# Reading a Designed Interface: A Minibinder on a Glyoxalase-Family Protein

The target is a glyoxalase/bleomycin resistance protein/dioxygenase from Nitrosopumilus, and the sequence below may be one domain of it. Members of this family are often metal-dependent enzymes.

Target sequence: MMIDEIEGMTVMVSDQQKALDFYTEKLGFESKLDTDVAGFRWIVVGPPNSKTVLSLADPVNVEKWSEKKSTKLDLKIGTPTGIWFFTKNIDETYHELQSKGVEITKPEKQVWGGIMCTVYDQDKNSFGLVGDSEQH

The site combines several surfaces. Strands supply Thr10, Met12, Val37, Phe40, Trp42, Val44, Val53 and Ser55, among others. A short helix adds Val62 and Trp65, and nearby loops contribute Glu7, Ser66, Glu67 and Leu73. Greasy and aromatic side chains therefore sit beside acidic ones, with Glu30 and Lys32 on a neighboring strand.

The binder is a minibinder of 84 residues. Its first two helices, and the loop joining them, make the contacts.

Starting binder: GRKELIKEVLEPLVKEFLKLAKFLNKIGEDPSDVFFNLLAYVNKLVRLGEEGLEDDEFEKQVRKVKEDGERQVKERRERVEKKQ

Modelled complex:
Amino acid sequence: MMIDEIEGMTVMVSDQQKALDFYTEKLGFESKLDTDVAGFRWIVVGPPNSKTVLSLADPVNVEKWSEKKSTKLDLKIGTPTGIWFFTKNIDETYHELQSKGVEITKPEKQVWGGIMCTVYDQDKNSFGLVGDSEQH
Amino acid sequence: GRKELIKEVLEPLVKEFLKLAKFLNKIGEDPSDVFFNLLAYVNKLVRLGEEGLEDDEFEKQVRKVKEDGERQVKERRERVEKKQ
């Protein structure tokens, strides 16, 4: 049996509403779930046609599940996520995100051959943005 | 609609997983994975809403996710209780 897909990933955020606004209004992601159930807010976002989803979780709420603080769980905010996004035109995406005030580095060719930016969300969580460019 | 059905199914799931987490805390076990296991079911429900299923098939699959999650909670609790 082969693994068929990455189903989803979690991004730790300090304020779920501010995060939802950033991911939808700035990155153009879709809000796929935003509901209150059992005293917790459940937010799932992703690009409109992507099957893989991102859960936007508040570590304070996650920590409520472990009354005796767990040392195995790393709930850091403002660190590299290890997640890479893809765009078909990195130059256009860079200009669009920059014009929206998103913290993003200039597209640069990498030693492995790809063209990449680093994108930071509202909490300084960082993502790779990889894409094609006719100018590189 | 579909979001309301997801919420209807999610409420009992969250409550069952939370009960498991409370049980694990009480006996000194680490419940950290319980939250992320629940997120897998949340993600599955969201993805089912994206699949373009007919309404009756969507409802069937959503309720199956609920049953699967409830079964996993029961099995995890039973395994832990056998070791106590």
């Amino acid at each position: 049996m082969m693994i068929d897909e990455i189903e989803g990933m979690t991004v730790m955020v300090s304020d779920q509403q501010k995060a939802l606004d950033f991911y939808t209004e700035k990155l153009g992601f879709e809000s796929k779930l935003d509901t209150d159930v059992a005293g917790f807010r459940w937010i799932v976002v992703g690009p409109p046609n992507s099957k893989t989803v991102l859960s936007l979780a508040d570590p304070v709420n996650v920590e409520k599940w472990s009354e005796k603080k767990s040392t195995k769980l790393d709930l850091k905010i403002g660190t590299p996520t290890g997640i890479w996004f893809f765009t078909k035109n990195i130059d256009e995406t860079y200009h669009e995100l920059q014009s929206k005030g998103v913290e993003i580095t200039k597209p640069e060719k990498q030693v492995w051959g790809g063209i990449m930016c680093t994108v930071y969300d509202q909490d300084k969580n960082s993502f790779g943005l990889v894409g094609d460019s006719e100018q590189h | 609609g579909r979001k309301e059905l997801i919420k209807e199914v999610l409420e009992p799931l969250v409550k069952e997983f939370l009960k498991l987490a409370k049980f694990l805390n009480k006996i000194g076990e680490d419940p950290s994975d319980v939250f992320f296991n629940l997120l897998a079911y949340v993600n599955k429900l969201v993805r089912l809403g994206e699949e373009g299923l007919e309404d009756d098939e969507f409802e069937k699959q959503v309720r199956k996710v609920k049953e699967d999650g409830e079964r996993q909670v029961k099995e995890r609790r039973e395994r832990v209780e056998k070791k106590q």

In the starting model, Leu10, Val14, Phe17, Leu18 and Asn25 on helix 1 face the target. Pro31 and Ser32 do so from the loop, and Phe35, Phe36, Leu39, Asn43, Val46 and Arg47 from helix 2.

Each design below carries one new substitution and is compared with the incumbent, the best design so far. Structures and verdicts alike are computed: a structure prediction model's scoring of the interface sets each label, and nothing has been measured in an assay.

## V46L on helix 2

The substitution swaps the binder's Val46 for leucine. Val46 sits against the target's Lys32, Leu33 and Val44, a mostly greasy patch next to a charged residue.

The modelled interaction gets much weaker, and the starting design stays the incumbent. The model does not place the variant reliably, so there are no new contacts to read. Leucine is slightly larger than valine, so a tight fit here may be the problem, but that is only an inference.

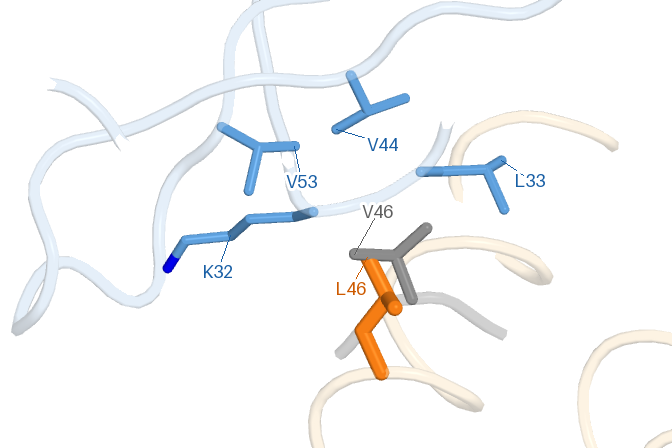
V46L in close-up, with the old side chain in gray, the new one in orange and the target's Lys32, Leu33, Val44 and Val53 in blue. In every panel, a dashed line is a polar contact in that particular model; only those that persist from model to model count as bonds in the text.

## L10I on helix 1

Here the binder's Leu10 becomes isoleucine. Leu10 rests on the target's Val37 and Trp42. The replacement is equally greasy and has the same number of atoms, but it branches closer to the backbone.

Predicted affinity decreases, and the incumbent is unchanged. Ile10 now meets Leu33 instead of Val37 and Trp42. Contacts also disappear elsewhere: Lys7 with Val37, Val14 with Ala38, and Asn25 with Ser66. The different shape of the side chain probably suits this spot less well, since greasiness barely changes.

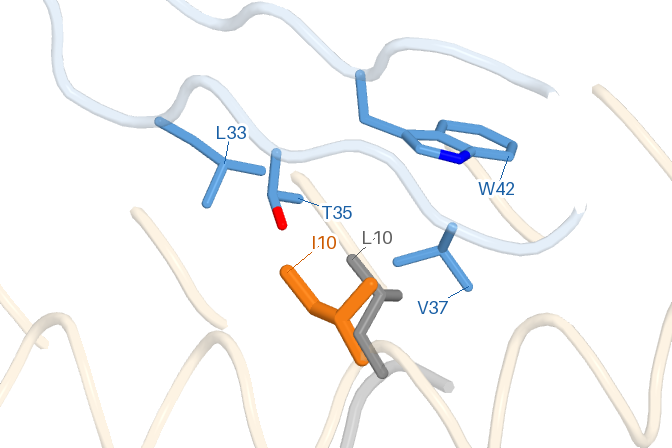
L10I in close-up, with the target's Leu33, Thr35, Val37 and Trp42.

## N43F on helix 2

Asn43, a small polar residue of the binder, is replaced by phenylalanine. The asparagine touches the target's Glu7 and Val53 and forms a hydrogen bond with Ser55.

The modelled interaction gets stronger, and this design becomes the new incumbent. Phe43 reaches Glu7, Gly8, Val44, Val53 and Ser55, while the binder's Arg47 gains a salt bridge with Glu7. Some contacts are lost, including Leu10 with Trp42 and Leu39 with Thr10. A likely reason for the gain is that the large ring covers more of the surface, which outweighs the lost hydrogen bond.

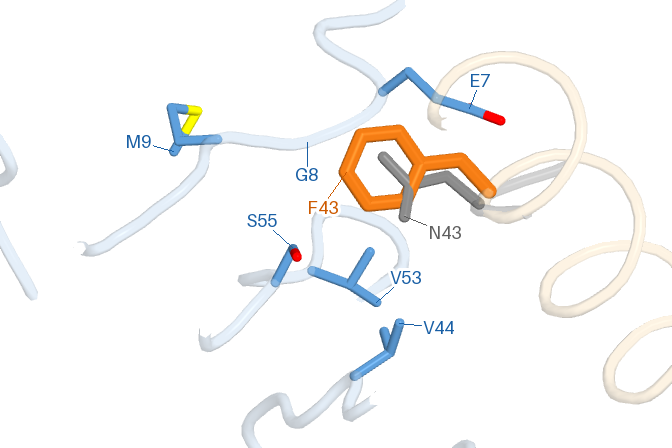
N43F in close-up, with the target's Glu7, Gly8, Met9, Val44, Val53 and Ser55.

## F17Y on helix 1

The next substitution gives the binder's Phe17 a hydroxyl group, making it tyrosine. Phe17 has a single partner on the target, the broad aromatic side chain of Trp65.

Predicted affinity hardly moves, and the incumbent is kept. Tyr17 still lies against Trp65. The aromatic ring is preserved, which plausibly explains why so little changes.

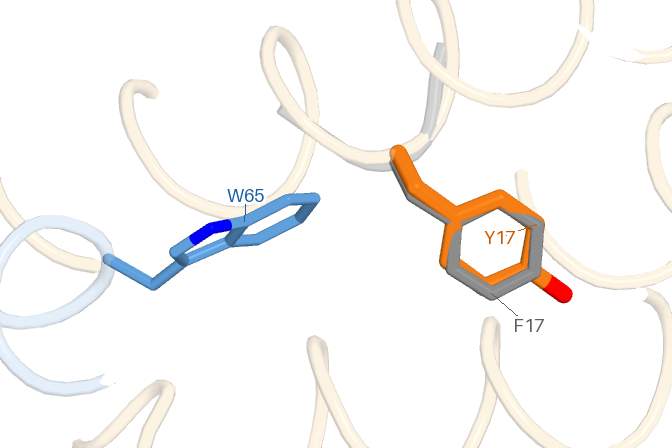
F17Y in close-up, with the target's Trp65.

## N25Y on helix 1

Asn25 lies near the end of the binder's first helix. Its side chain hydrogen-bonds to the backbone of the target's Trp65 and Glu67, and it also rests against Glu67. Tyrosine takes its place.

The result is about level with the incumbent, which stays in place. Tyr25 gives up both hydrogen bonds and instead lies along Glu67 and Lys68. Leu10 regains Trp42, and Ala21 now touches Trp65. The new contacts may roughly offset the lost hydrogen bonds.

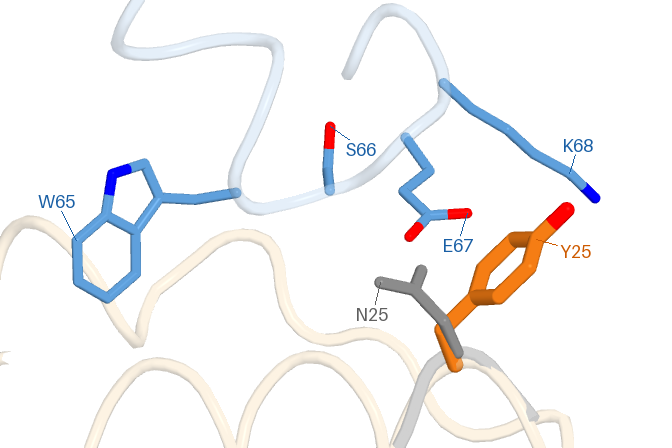
N25Y in close-up, with the target's Trp65, Ser66, Glu67 and Lys68.

## F43R on helix 2

This design returns to position 43 and replaces the incumbent's phenylalanine with arginine. Phe43 covers Glu7, Gly8, Val44, Val53 and Ser55 on the target. Arginine is long and positively charged, and Glu7 is negatively charged.

The modelled interaction gets weaker, so Phe43 stays. Arg43 does form a salt bridge with Glu7 and hydrogen bonds to Thr10 and Ser55, but it loses Val44, and Arg47 gives up its own salt bridge with Glu7. The new polar contacts apparently do not make up for the missing aromatic ring.

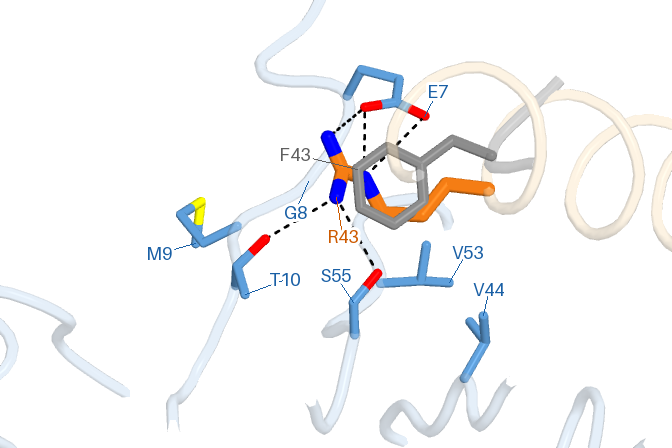
F43R in close-up, with the target's Glu7, Gly8, Met9, Thr10, Val44, Val53 and Ser55.

## R47H on helix 2

The binder's Arg47 becomes histidine. The arginine forms salt bridges with the target's Glu5 and Glu7, rests against Lys51, and hydrogen-bonds to that lysine's backbone.

The prediction shows no clear change, and the incumbent carries on. His47 keeps only marginal contact with Glu7 and Lys51, while the binder's Glu50 now touches Lys32. Losing two salt bridges at so little cost suggests that they contribute modestly in this model, perhaps because water competes for charged groups.

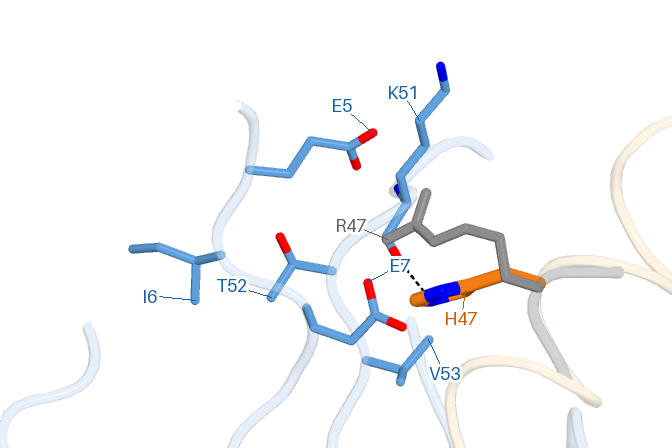
R47H in close-up, with the target's Glu5, Ile6, Glu7, Lys51, Thr52 and Val53.

## F17N on helix 1

Position 17 is changed again, this time from phenylalanine to asparagine, which is smaller, polar and not aromatic. The incumbent's Phe17 touches only the target's Trp65.

Once more, predicted affinity stays about the same, and Phe17 is retained. Asn17 still contacts Trp65. Elsewhere, Leu10 meets Trp42 and Glu50 meets Lys32, while a hydrogen bond between the binder's Asp30 and the target's Ser70 disappears. Taken with the tyrosine variant, this suggests that the position does not depend strongly on an aromatic ring.

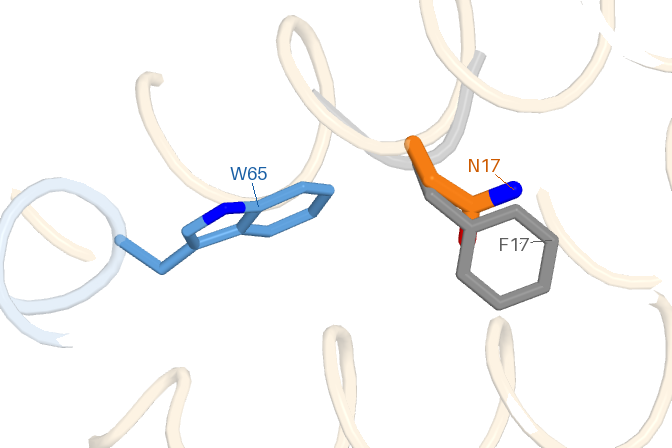
F17N in close-up, with the target's Trp65.

## L18I on helix 1

Leu18 of the binder sits against two aromatic residues of the target, Phe40 and Trp65. The substitution is isoleucine, another swap between greasy side chains of equal size.

This one is expected to hurt, and the incumbent remains. Ile18 touches the same two residues, so its own contacts do not explain the drop. Nearby, Asn25 loses its hydrogen bonds to the backbone of Trp65 and Glu67 and shifts toward Lys68. That loss is unlikely to be the whole story, because N25Y also lacks those bonds and holds level. A poorer fit of the branched side chain is possible but unproven.

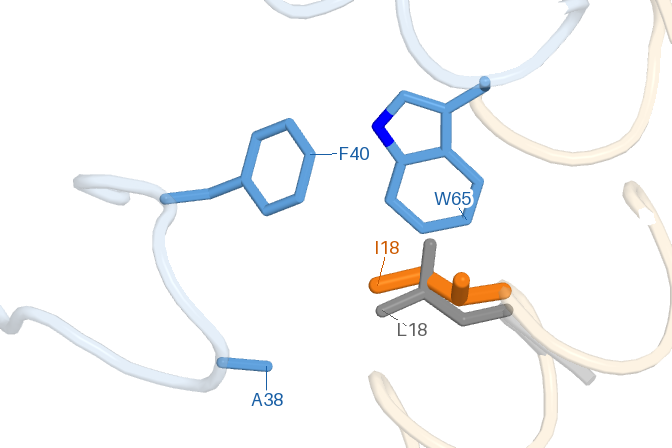
L18I in close-up, with the target's Ala38, Phe40 and Trp65.

## F36W on helix 2

The binder's Phe36 is exchanged for tryptophan, a larger aromatic residue. Phe36 touches the target's Thr10, Met12, Val62 and Leu73.

The outcome is close to even, and the incumbent is not replaced. Trp36 keeps Thr10 and Leu73 but no longer reaches Met12 or Val62. Around it, Ala21 gains contact with Trp65 while Val14 loses it. The extra size brings no wider contact here, which fits the flat result.

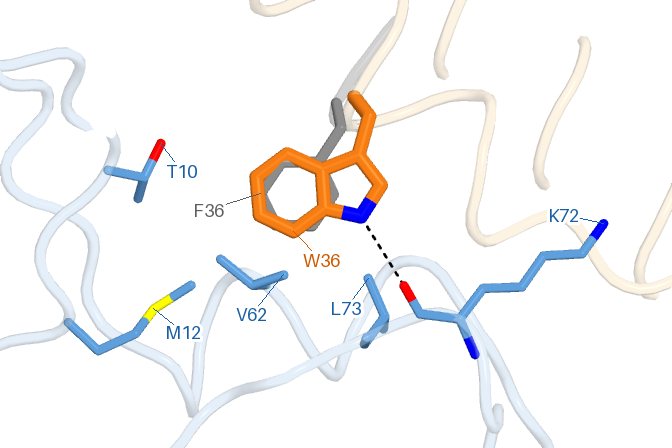
F36W in close-up, with the target's Thr10, Met12, Val62, Lys72 and Leu73.

## S32M in the loop

Ser32 lies in the loop between the binder's first two helices. It hydrogen-bonds to the target's Ser70 and touches Leu73. Methionine, which is longer and greasy, replaces it.

Predicted affinity is essentially unchanged, and Ser32 stays. Met32 reaches Val62, Ser70 and Leu73, and small rearrangements follow around Trp42 and Trp65. The added greasy contact may simply balance the lost hydrogen bond.

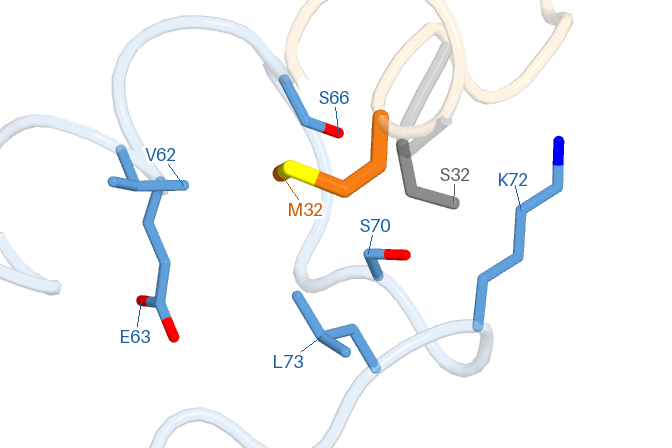
S32M in close-up, with the target's Val62, Glu63, Ser66, Ser70, Lys72 and Leu73.

## L10R on helix 1

At position 10, the incumbent's leucine is replaced by arginine. In this model Leu10 touches the target's Val37. The substitution puts a positive charge where there was a greasy side chain.

The modelled interaction weakens sharply, and the incumbent keeps Leu10. The model offers no dependable placement for the variant, so its contacts cannot be described. A charged group facing a greasy valine is a plausible cause.

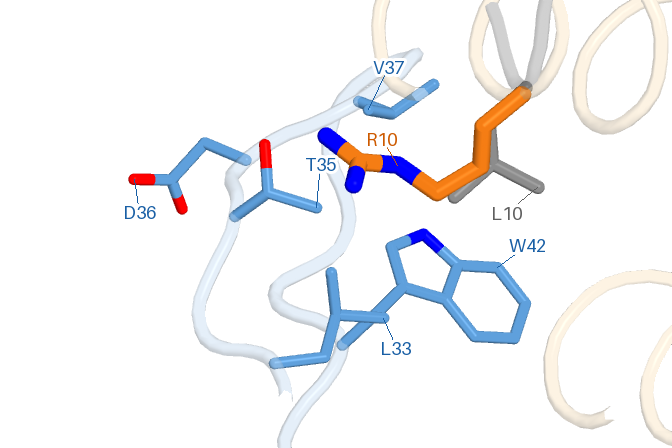
L10R in close-up, with the variant laid onto the earlier design's pose beside the target's Leu33, Thr35, Asp36, Val37 and Trp42.

## F35Y on helix 2

Phe35 of the binder sits among the target's Trp42, Val62 and Trp65. The substitution is tyrosine, which keeps the ring and adds a hydroxyl group.

Predicted affinity increases, and this design becomes the incumbent, carrying both Phe43 and Tyr35. Tyr35 touches the same three residues, and the hydrogen bond between Asp30 and Ser70 is lost. The listed contacts therefore do not account for the gain. The hydroxyl may suit a partly polar environment, but no new hydrogen bond appears to support that.

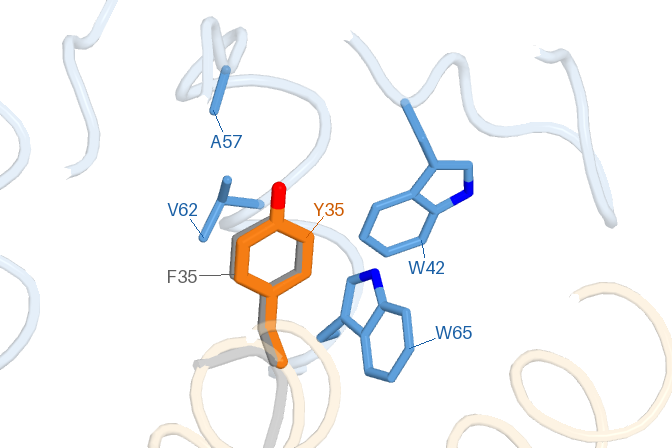
F35Y in close-up, with the target's Trp42, Ala57, Val62 and Trp65.

## K26E on helix 1

The binder's Lys26 becomes glutamate, turning a positive charge into a negative one. The lysine has no steady contact with the target.

The prediction barely registers the change, and the incumbent stands. Glu26 has no steady target contact either, which probably explains why reversing the charge matters so little.

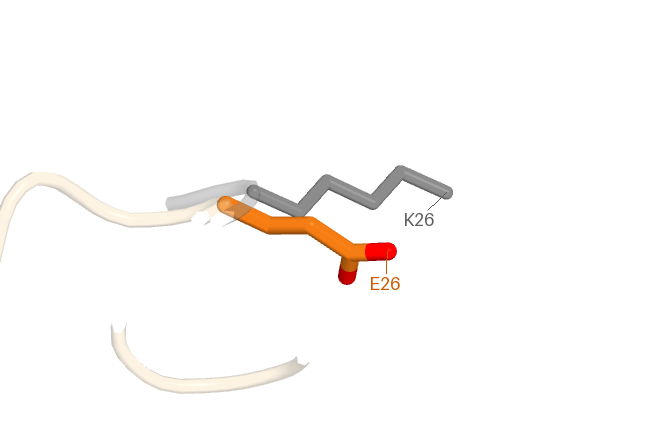
K26E in close-up, where no target residue is close enough to be drawn.

## N25D on helix 1

Asn25 is now replaced by aspartate, which is similar in size but negatively charged. The asparagine hydrogen-bonds to the backbone of the target's Trp65 and Glu67 and touches Ser66 and Glu67.

The two designs come out roughly equal, so Asn25 remains. Asp25 keeps the hydrogen bond to the backbone of Glu67 but loses the one to Trp65, and its charge sits near the like charge of Glu67. Leu18 also loses Phe40. Some repulsion would be expected, yet any cost is too small to show clearly.

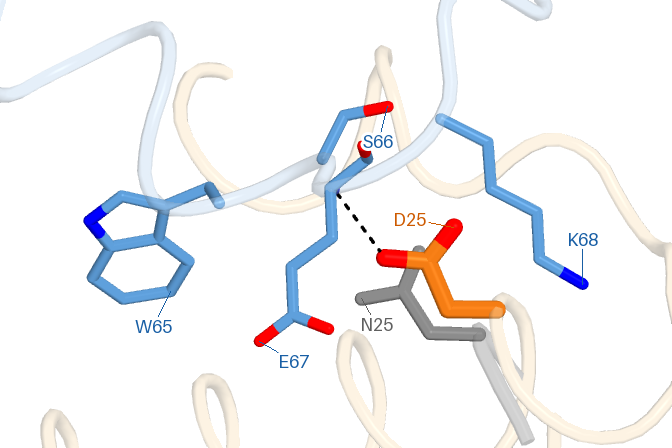
N25D in close-up, with the target's Trp65, Ser66, Glu67 and Lys68.

## S32V in the loop

The loop residue Ser32 is replaced by valine, which is compact and greasy. In the incumbent, Ser32 touches only the target's Leu73.

Predicted affinity again stays about where it was, and the incumbent does not change. Val32 contacts Ser70, Lys72 and Leu73, and Asp30 gains hydrogen bonds to Ser66 and Ser70. Those additions bring no clear benefit, and the contacts alone do not say why.

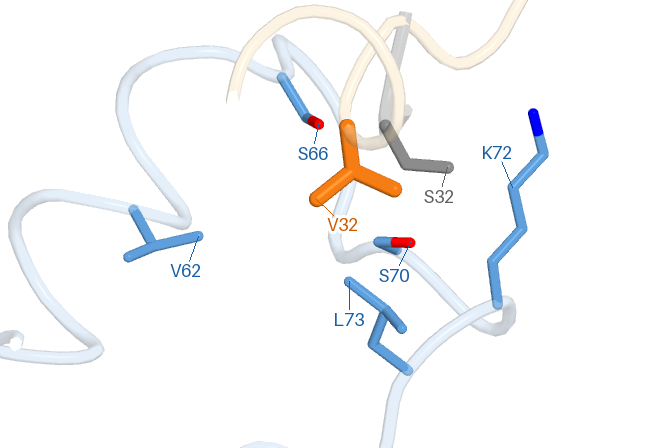
S32V in close-up, with the target's Val62, Ser66, Ser70, Lys72 and Leu73.

## Y35D on helix 2

The incumbent's Tyr35, which lies against Trp42, Val62 and Trp65 of the target, is replaced by aspartate. The change removes the ring and introduces a negative charge.

The substitution is expected to hurt badly, and Tyr35 is kept. Asp35 touches only Trp65, and Asn25 loses its hydrogen bonds to the backbone of Trp65 and Glu67. A small charged group is probably a poor substitute for an aromatic ring between two tryptophans and a valine.

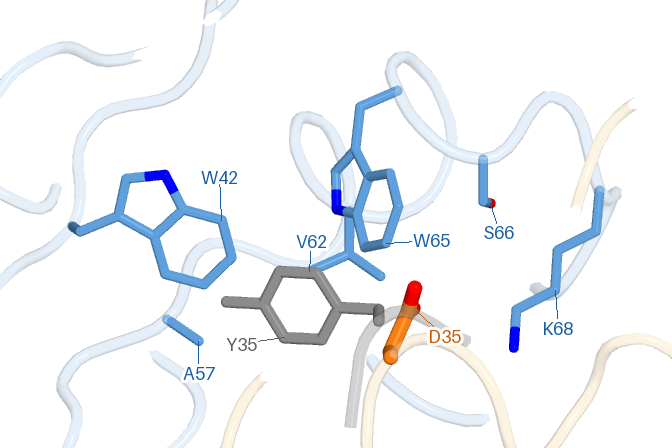
Y35D in close-up, with the target's Trp42, Ala57, Val62, Trp65, Ser66 and Lys68.

## The best design

The best design overall carries two substitutions, N43F and F35Y. Its modelled interaction is far stronger than that of the starting binder, and its predicted interface is confident.

Final binder: GRKELIKEVLEPLVKEFLKLAKFLNKIGEDPSDVYFNLLAYVFKLVRLGEEGLEDDEFEKQVRKVKEDGERQVKERRERVEKKQ

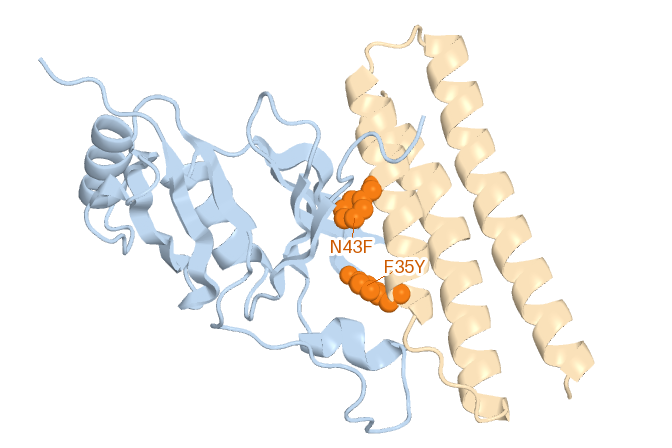
The whole final complex, with the target in pale blue, the binder in pale orange and the side chains that differ from the start, Phe43 and Tyr35, as orange spheres.

## What this target wants from a binder

The predictions favor a greasy, partly aromatic face built from the first two helices. At position 35, beside Trp42, Val62 and Trp65, they favor an aromatic ring, with tyrosine ahead of phenylalanine and aspartate strongly disfavored. At position 43, near Glu7, Val53 and Ser55, phenylalanine is preferred to both asparagine and arginine, even though arginine pairs with Glu7.

Shape seems to matter as much as greasiness. Leucine is favored over isoleucine at positions 10 and 18, which face Val37 and Trp42, and Phe40 and Trp65, respectively. Valine is favored over leucine at position 46, near Lys32, Leu33 and Val44. Arginine at position 10 looks especially costly.

Other positions are more forgiving. Position 17 accepts phenylalanine, tyrosine or asparagine against Trp65, and position 36 accepts phenylalanine or tryptophan. Positions 25, 32 and 47 also tolerate the changes tried, so their hydrogen bonds and salt bridges look helpful at most. Position 26, away from the target, offers little leverage.

Val14, Leu38, Leu39 and Val42 also line the final interface, mostly around Trp42, but they were never varied, so their importance is inferred from contacts alone. For a new binder, the predictions favor securing the greasy core first, avoiding charge within it, and not counting on an added polar contact to replace a well-placed ring.